Side-chain swaps in a nanobody against a LuxR-type domain

The target was the HTH luxR-type domain-containing protein from Comamonas testosteroni: MLRERFKSLTPREFEALRYYVRGGSLAEIAERLNRSIKTVGSQKMTAMRKLEAKSNQELMAFCLNSGMFHQ

The starting nanobody, numbered sequentially along its chain, was: EVQLLESGGGLVQPGGSLRLSCAASGRTGSPDLTGWFRQAPGKGREFVATITGSGRNTYYGDSVKGRFTISRDNSKNTAYLQMNSLRAEDTAVYYCAALFLDEDDDDDDSEEVYWGQGTQVTVSS

Computed backbone of the complex, before any changes:
């Protein structure tokens, strides 16, 4: 279930999200991935929309919850 | 196999404080995300708090914001939940959870969230 939704992400969206979940700021992610902060922010926002997460809190809770249910 | 061990639960009066611990073992490296959830008898599981692997970002459920603080000590591979100003509605079994994100194609869609067995917190006068 989580993995099916993650598969809807483009590779760049997934990269940005992965670093963000690990605690990277948008600026750090932008520098690491050689993208603008605006681009990283857009990629994160698009990823959250595809995952149906309406807030950072909901995103993090979703990431932890989905493995527990093993849908 | 990764194992999470919660500790620090107990009985406390309203207004009191407790500190929960979640120690991870069985795998090198820190989780990408660690969090706490709680479940009261007869209720669904409620999100409490999360902290990112770097320790930089923390997130809280609305019912605990301002009263609970999540933190971590990477040298001990342990996350903590400091619970202050406890109320009767905080009574629940508290579970920690840890997410390890893995992008390796060889383990197609493997799930890497692990849960502890839970620790009871009871707030009662």
């Amino acid at each position: 279930m989580l993995r099916e939704r993650f598969k809807s992400l483009t590779p760049r969206e997934f990269e940005a999200l992965r670093y963000y979940v690990r605690g990277g700021s948008l600026a750090e992610i932008a520098e690491r991935l050689n993208r603008s902060i605006k681009t990283v922010g857009s990629q994160k926002m698009t990823a959250m929309r595809k995952l149906e997460a309406k807030s950072n809190q909901e995103l993090m809770a979703f990431c932890l919850n989905s493995g527990m249910f093993h849908q | 196999e990764v194992q999470l061990l919660e500790s620090g639960g107990g009985l406390v009066q309203p207004g009191g404080s407790l500190r929960l611990s979640c120690a991870a073992s069985g795998r090198t490296g820190s989780p990408d995300l660690t969090g706490w959830f709680r479940q009261a008898p007869g209720k669904g599981r409620e999100f409490v708090a999360t902290i990112t692997g770097s320790g930089r970002n923390t997130y809280y459920g609305d019912s605990v914001k301002g009263r609970f603080t999540i933190s971590r000590d990477n040298s001990k591979n342990t996350a903590y939940l400091q619970m202050n100003s406890l109320r009767a509605e905080d009574t629940a079994v508290y579970y920690c959870a840890a997410l390890f994100l893995d992008e390796d194609d060889d383990d197609d869609d493997s799930e890497e969230v692990y849960w502890g067995q839970g620790t009871q917190v009871t707030v009662s006068s």

All structures here were computed, so read every effect on binding as a prediction rather than a measurement.

The first mutant carried E111->D and V113->L in CDR3, and the model rated it far more likely to bind than the starting design. E111 had only grazed the target's R3, whereas the shorter D111 formed a salt bridge with the target's R18. L113 kept valine's contact with the target's L64 and exchanged G67 for S66. The pose shifted, bringing the binder's L99 against the target's G67, L101 against M68, and D62 into a hydrogen bond with Q57, although some packing by F47 and T50 was lost. The new charge pairing plausibly helped, but neither swap was tested alone. Both were carried forward.

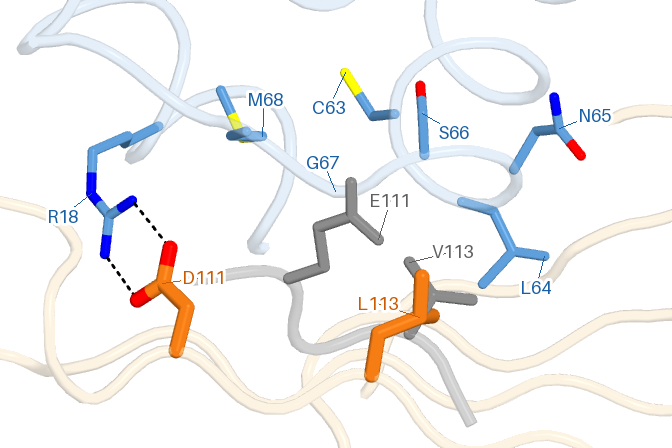
V113->L and E111->D near the target's R18 and C63 to M68, with old side chains gray, new ones orange and target residues blue. Throughout, dashed lines are the polar contacts of just the one model drawn; a bond that most other predictions lack is treated as absent in the text.

Next came D102->S and L113->V in CDR3, which left the nanobody less likely to bind, by the model, than the best design so far. Position 102 hydrogen-bonded to the target's R18 and R22 through its backbone, and serine preserved that. Valine, however, only skimmed the target where leucine had rested on L64 and S66, and the binder's A97, L99 and L101 lost nearby contacts. The shorter side chain at 113 was the likelier cause. Neither swap was kept.

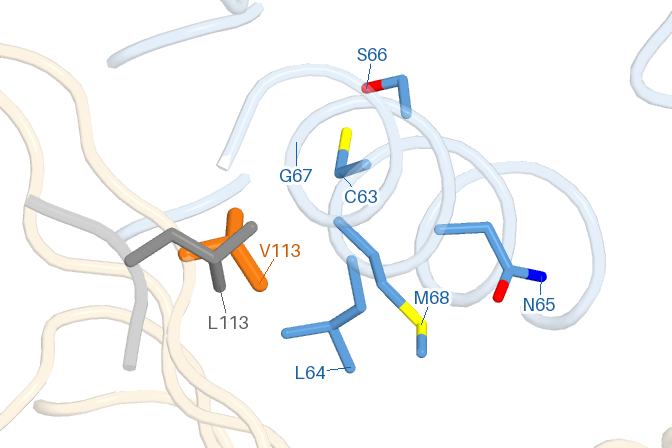
L113->V beside the target's C63 to M68.

With S54->T in CDR2 and D111->E in CDR3, the predicted chance of binding fell. T54 lay against the target's G23 and made a backbone hydrogen bond with R22, which serine had hardly reached. But E111 gave up the salt bridge with the target's R18 for contact with L2, and the pose moved. Aspartate and glutamate share a charge, so side-chain length seemed to matter here.

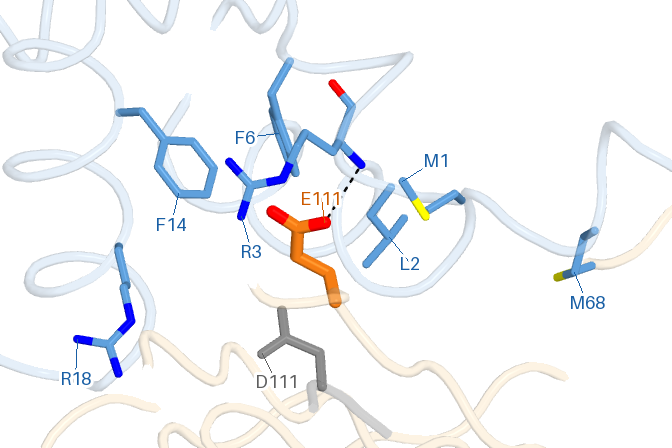
D111->E with the target's L2, R3 and R18.

A mutant combining Y59->L in CDR2 with L99->D in CDR3 was far less likely to bind, by the model, which could not place it reliably. Y59 had hydrogen-bonded to the target's Y20 and lain across N56, Q57 and M60, while L99 had covered G67. Losing the aromatic ring or putting a charge at a nonpolar contact could each have been responsible.

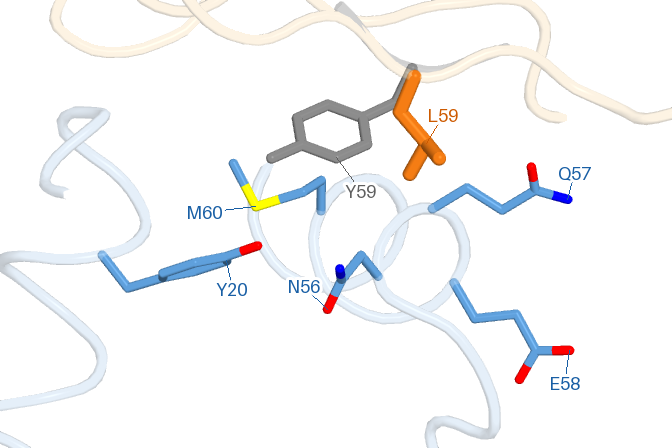
Y59->L, laid onto the earlier pose, with the target's Y20, N56, Q57 and M60.

Pairing S54->L with D111->G made binding much less likely in the model. L54 gained contact with the target's R22 and G23, but glycine had no side chain to offer R18. The pose shifted, and the binder's R45, Y59 and D62 lost hydrogen bonds. Again, added contact at 54 did not rescue a mutant lacking D111.

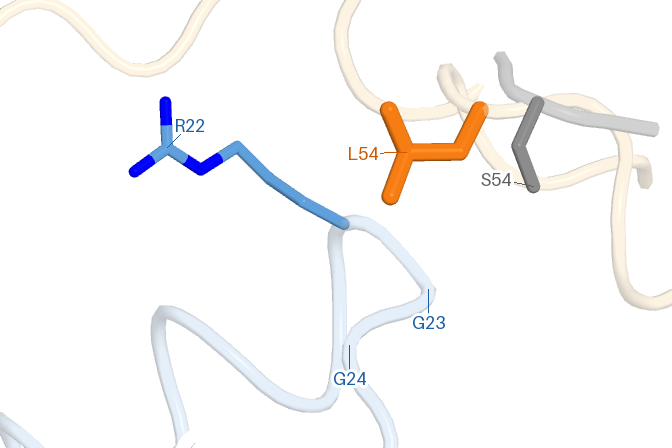
S54->L next to the target's R22, G23 and G24.

N57->Q in CDR2 and D105->E in CDR3 looked conservative on paper, and the model judged the mutant far less likely to bind. Q57 of the binder settled against the target's G23. D105 had sat close to the like-charged E15 of the target while forming a salt bridge with R22; E105 instead made a backbone hydrogen bond to R18. The missing bridge, along with contacts lost by the binder's D62, L99 and L101, may have contributed.

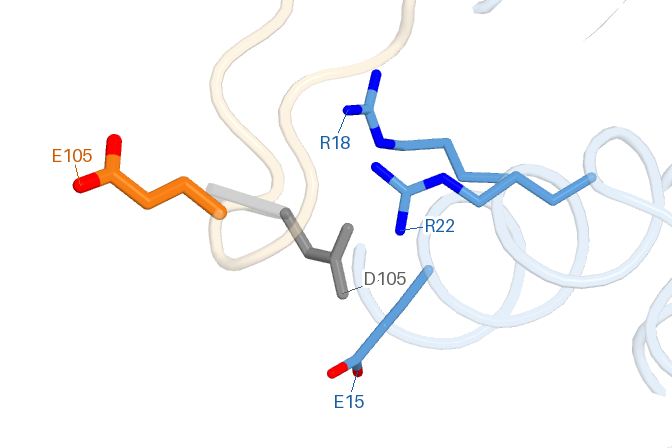
D105->E among the target's E15, R18 and R22.

The CDR3 swaps D107->Q and D108->W sharply lowered the modelled likelihood of binding. D107 had had little contact to lose, but D108 had touched the target's M68 and F69 and hydrogen-bonded to the backbone of F69 and H70. Tryptophan lay against the target's F14 and F69 without those bonds, and the binder's D105 lost its bridge to R22. Aromatic bulk apparently could not replace the polar contacts in this mutant.

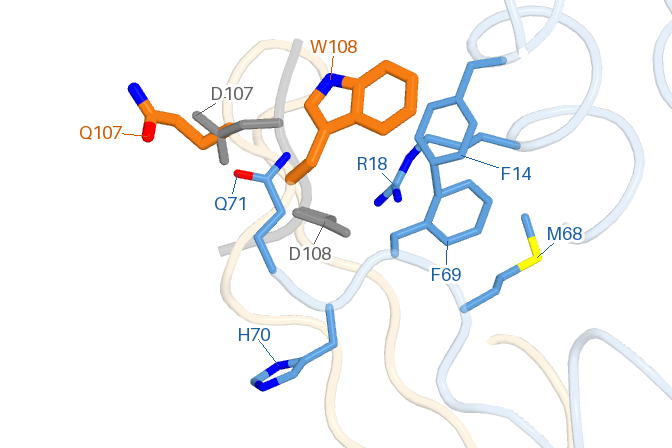
D108->W and D107->Q near the target's F14, R18 and M68 to H70.

G35->I in CDR1, together with D108->T, gave a mutant predicted to be far less likely to bind, with no dependable pose. G35 had sat just within reach of the target's L64, so a branched side chain may have crowded it. Threonine also removed the carboxylate that had bonded to the target's backbone.

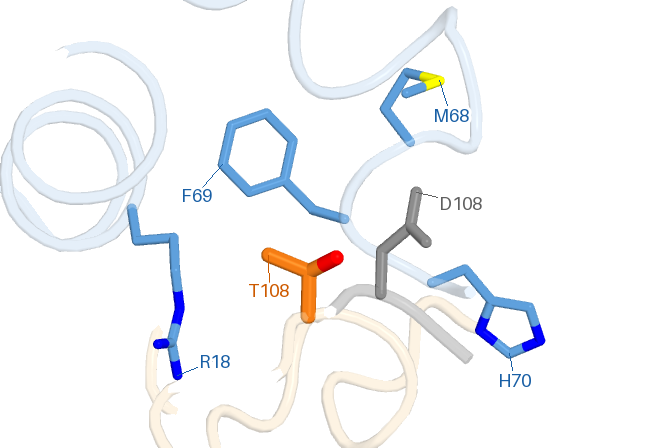
D108->T near the target's M68, F69 and H70.

After S54->N and D102->S, the nanobody was more likely to bind, by the model. Where S54 had only brushed the target's R22, N54 hydrogen-bonded to the backbone of R22 and G23. An amide suits such a glycine-rich loop, where the main chain is the chief thing to grip. S102 retained the backbone bonds to the target's R18 and R22. The contacts pointed to N54, though it was not tested alone, and the pair became part of the best design so far.

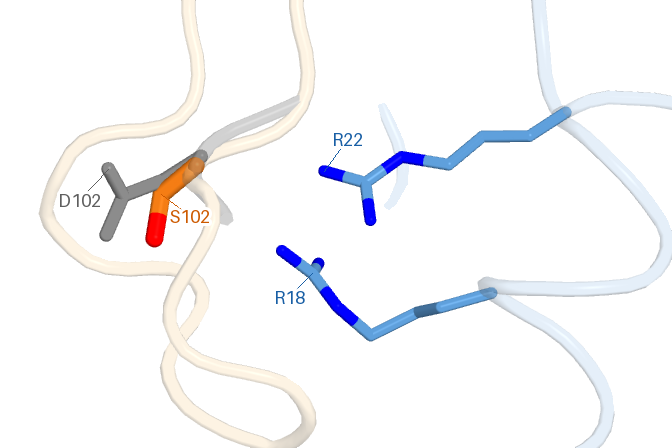
D102->S beside the target's R18 and R22.

The model found a mutant with L99->I and D105->Y less likely to bind. I99 kept the contact with the target's G67 and added L64, while Y105 stayed against the target's E15 without the charge repulsion. Both changes looked reasonable, and the contacts did not explain the decline.

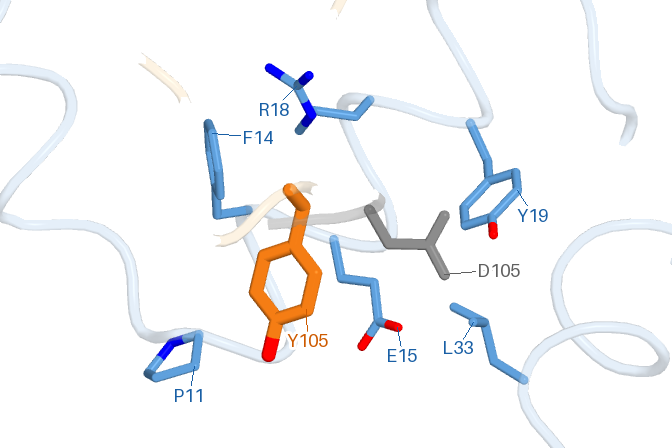
D105->Y near the target's E15, R18 and Y19.

Combining G35->L with Y59->L made predicted binding far less likely and left the pose unresolved. The swaps added bulk beside the target's L64 and removed the ring spanning N56, Q57 and M60. Either could have dislodged the binder.

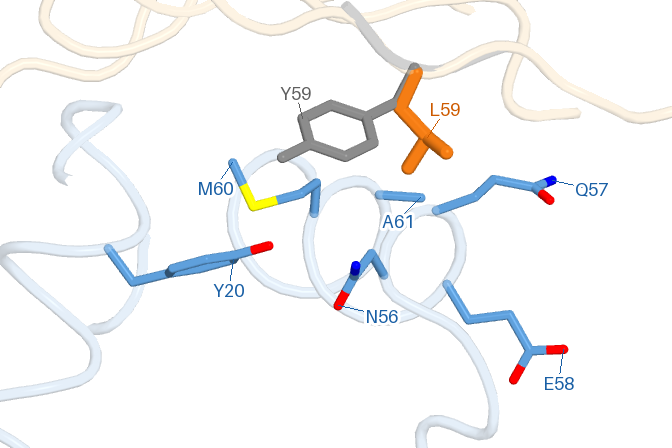
Y59->L, overlaid on the earlier pose, beside the target's N56, Q57 and M60.

L33->F in CDR1 and L113->F in CDR3 produced a mutant much less likely to bind, by the model, again without a trustworthy pose. L33 had nestled among the target's V21, M60 and L64, and L113 had by then been resting on G67. Phenylalanine is also hydrophobic, but its rigid ring may have been too large for one or both sites.

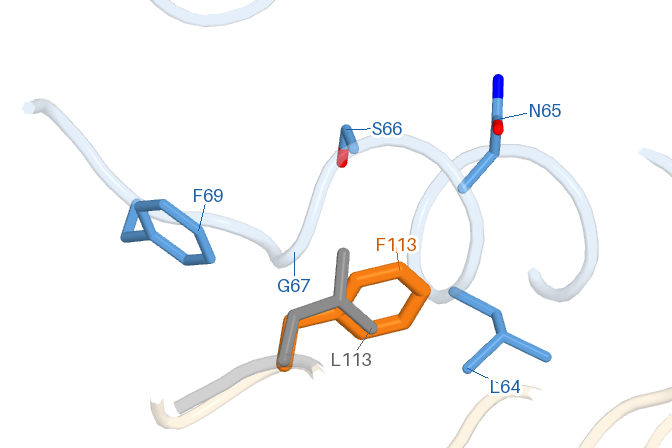
L113->F, placed on the earlier pose, near the target's L64 to G67.

With E103->D and D109->Y in CDR3, the modelled likelihood of binding rose. Position 103 stayed at the fringe of the target's R22. D109 had made no lasting contact, whereas Y109 lay against the target's F14 and R18, an aromatic ring and an arginine that both suit tyrosine. The binder's D104 also gained a hydrogen bond to the target's Y19, L99 reached C63, and D105 left the like-charged E15. Y109 seemed the likelier contributor, and both swaps were carried forward.

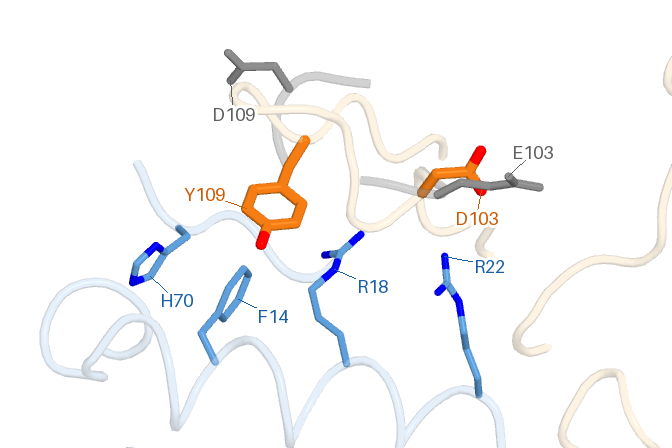
D109->Y and E103->D with the target's F14, R18 and R22.

A mutant bearing G35->L and Y59->I was predicted to be far less likely to bind, and no clear pose emerged. Isoleucine, like leucine, lacked the flat ring that had covered the target's N56, Q57 and M60, but crowding at 35 remained an equally plausible cause.

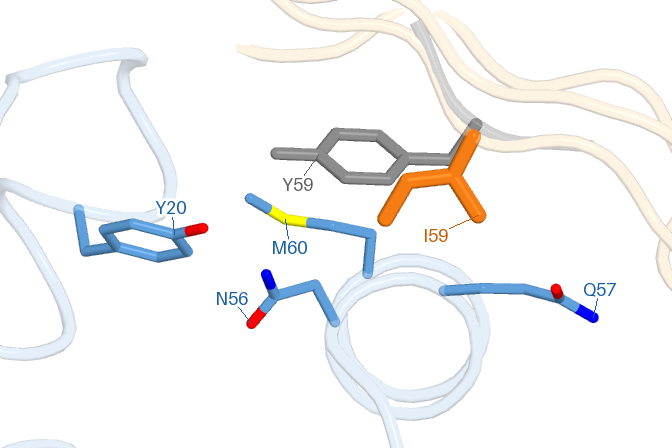
Y59->I, superimposed on the earlier pose, near the target's N56, Q57 and M60.

G35->N with D104->Y in CDR3 steeply reduced the chance of binding in the model, which could not settle on a pose. D104 had hydrogen-bonded to the target's Y19 and formed a salt bridge with R22, a pairing unavailable to neutral tyrosine. A polar side chain at 35 fared no better than the nonpolar ones, hinting at a lack of room.

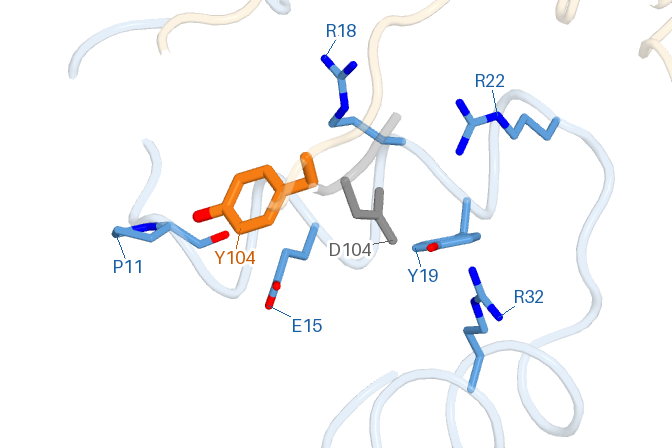
D104->Y near the target's Y19 and R22.

For G35->W plus L101->D, binding was far less likely, by the model, and the pose was again uncertain. L101 had lain among the target's R18, V21, R22 and M68. Aspartate might seem suited to the arginines, but it would have put a charge against valine and methionine. Tryptophan at 35 could also have explained the loss by itself.

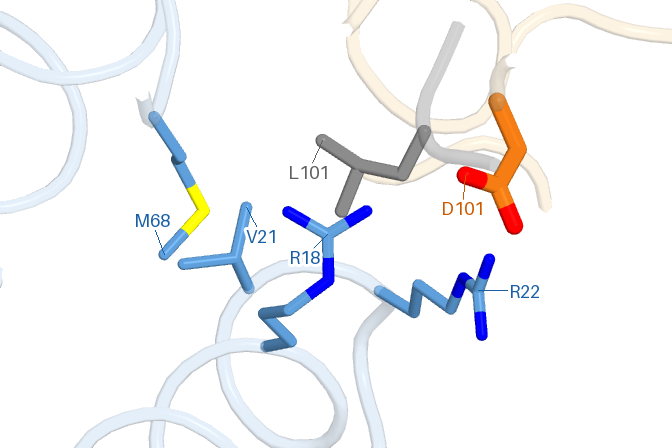
L101->D, set onto the earlier pose, among the target's R18, V21, R22 and M68.

Y109->L and L113->V yielded a mutant the model considered less likely to bind. L109 did not maintain tyrosine's contacts with the target's F14 and R18. V113 touched the target's G67 rather than S66, and the binder's L99 lost G67. This fitted a preference for a ring at 109 and leucine at 113, without separating the two.

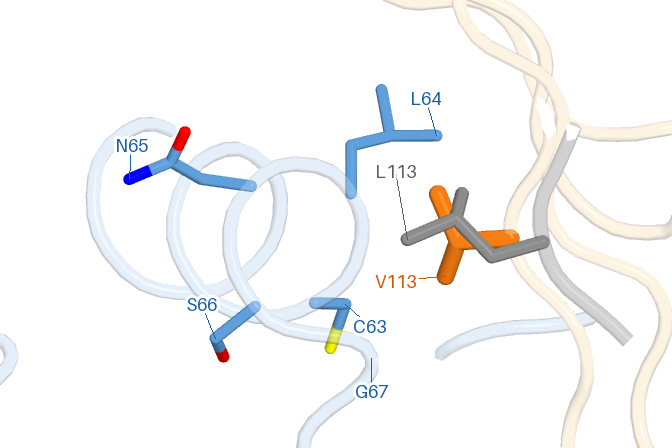
L113->V alongside the target's C63 to G67.

The best design overall was the E103->D and D109->Y mutant, which also carried S54->N, D102->S, E111->D and V113->L. By the model, it was far more likely to bind than the start, though confidence in its interface was only moderate.

Its sequence was: EVQLLESGGGLVQPGGSLRLSCAASGRTGSPDLTGWFRQAPGKGREFVATITGNGRNTYYGDSVKGRFTISRDNSKNTAYLQMNSLRAEDTAVYYCAALFLSDDDDDDYSDELYWGQGTQVTVSS

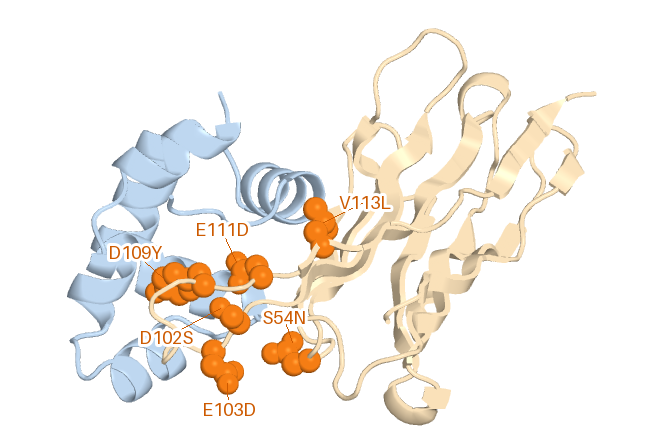
The final complex, with the target pale blue, the binder pale orange and side chains differing from the start as orange spheres.

For this target, the predictions favored acids placed to meet its arginines: the binder's D111 at R18, and D32 and D104 at R22, with the binder's R56 answering the target's E28. They favored leucines at binder positions 33, 99, 101 and 113, joined by the framework's F37 and F47, over the target's V21 and M60 to M68 surface. They also favored tyrosine at 59 across the target's N56, Q57 and M60, tyrosine at 109 against F14 and R18, and asparagine at 54 for the backbone of R22 and G23. Every swap was made in a pair, so these preferences remain inferences. On that basis, the predictions argued against any side chain at binder position 35, replacing D108 or D111, removing the ring at 59, and putting charges or bulky rings in place of the interface leucines.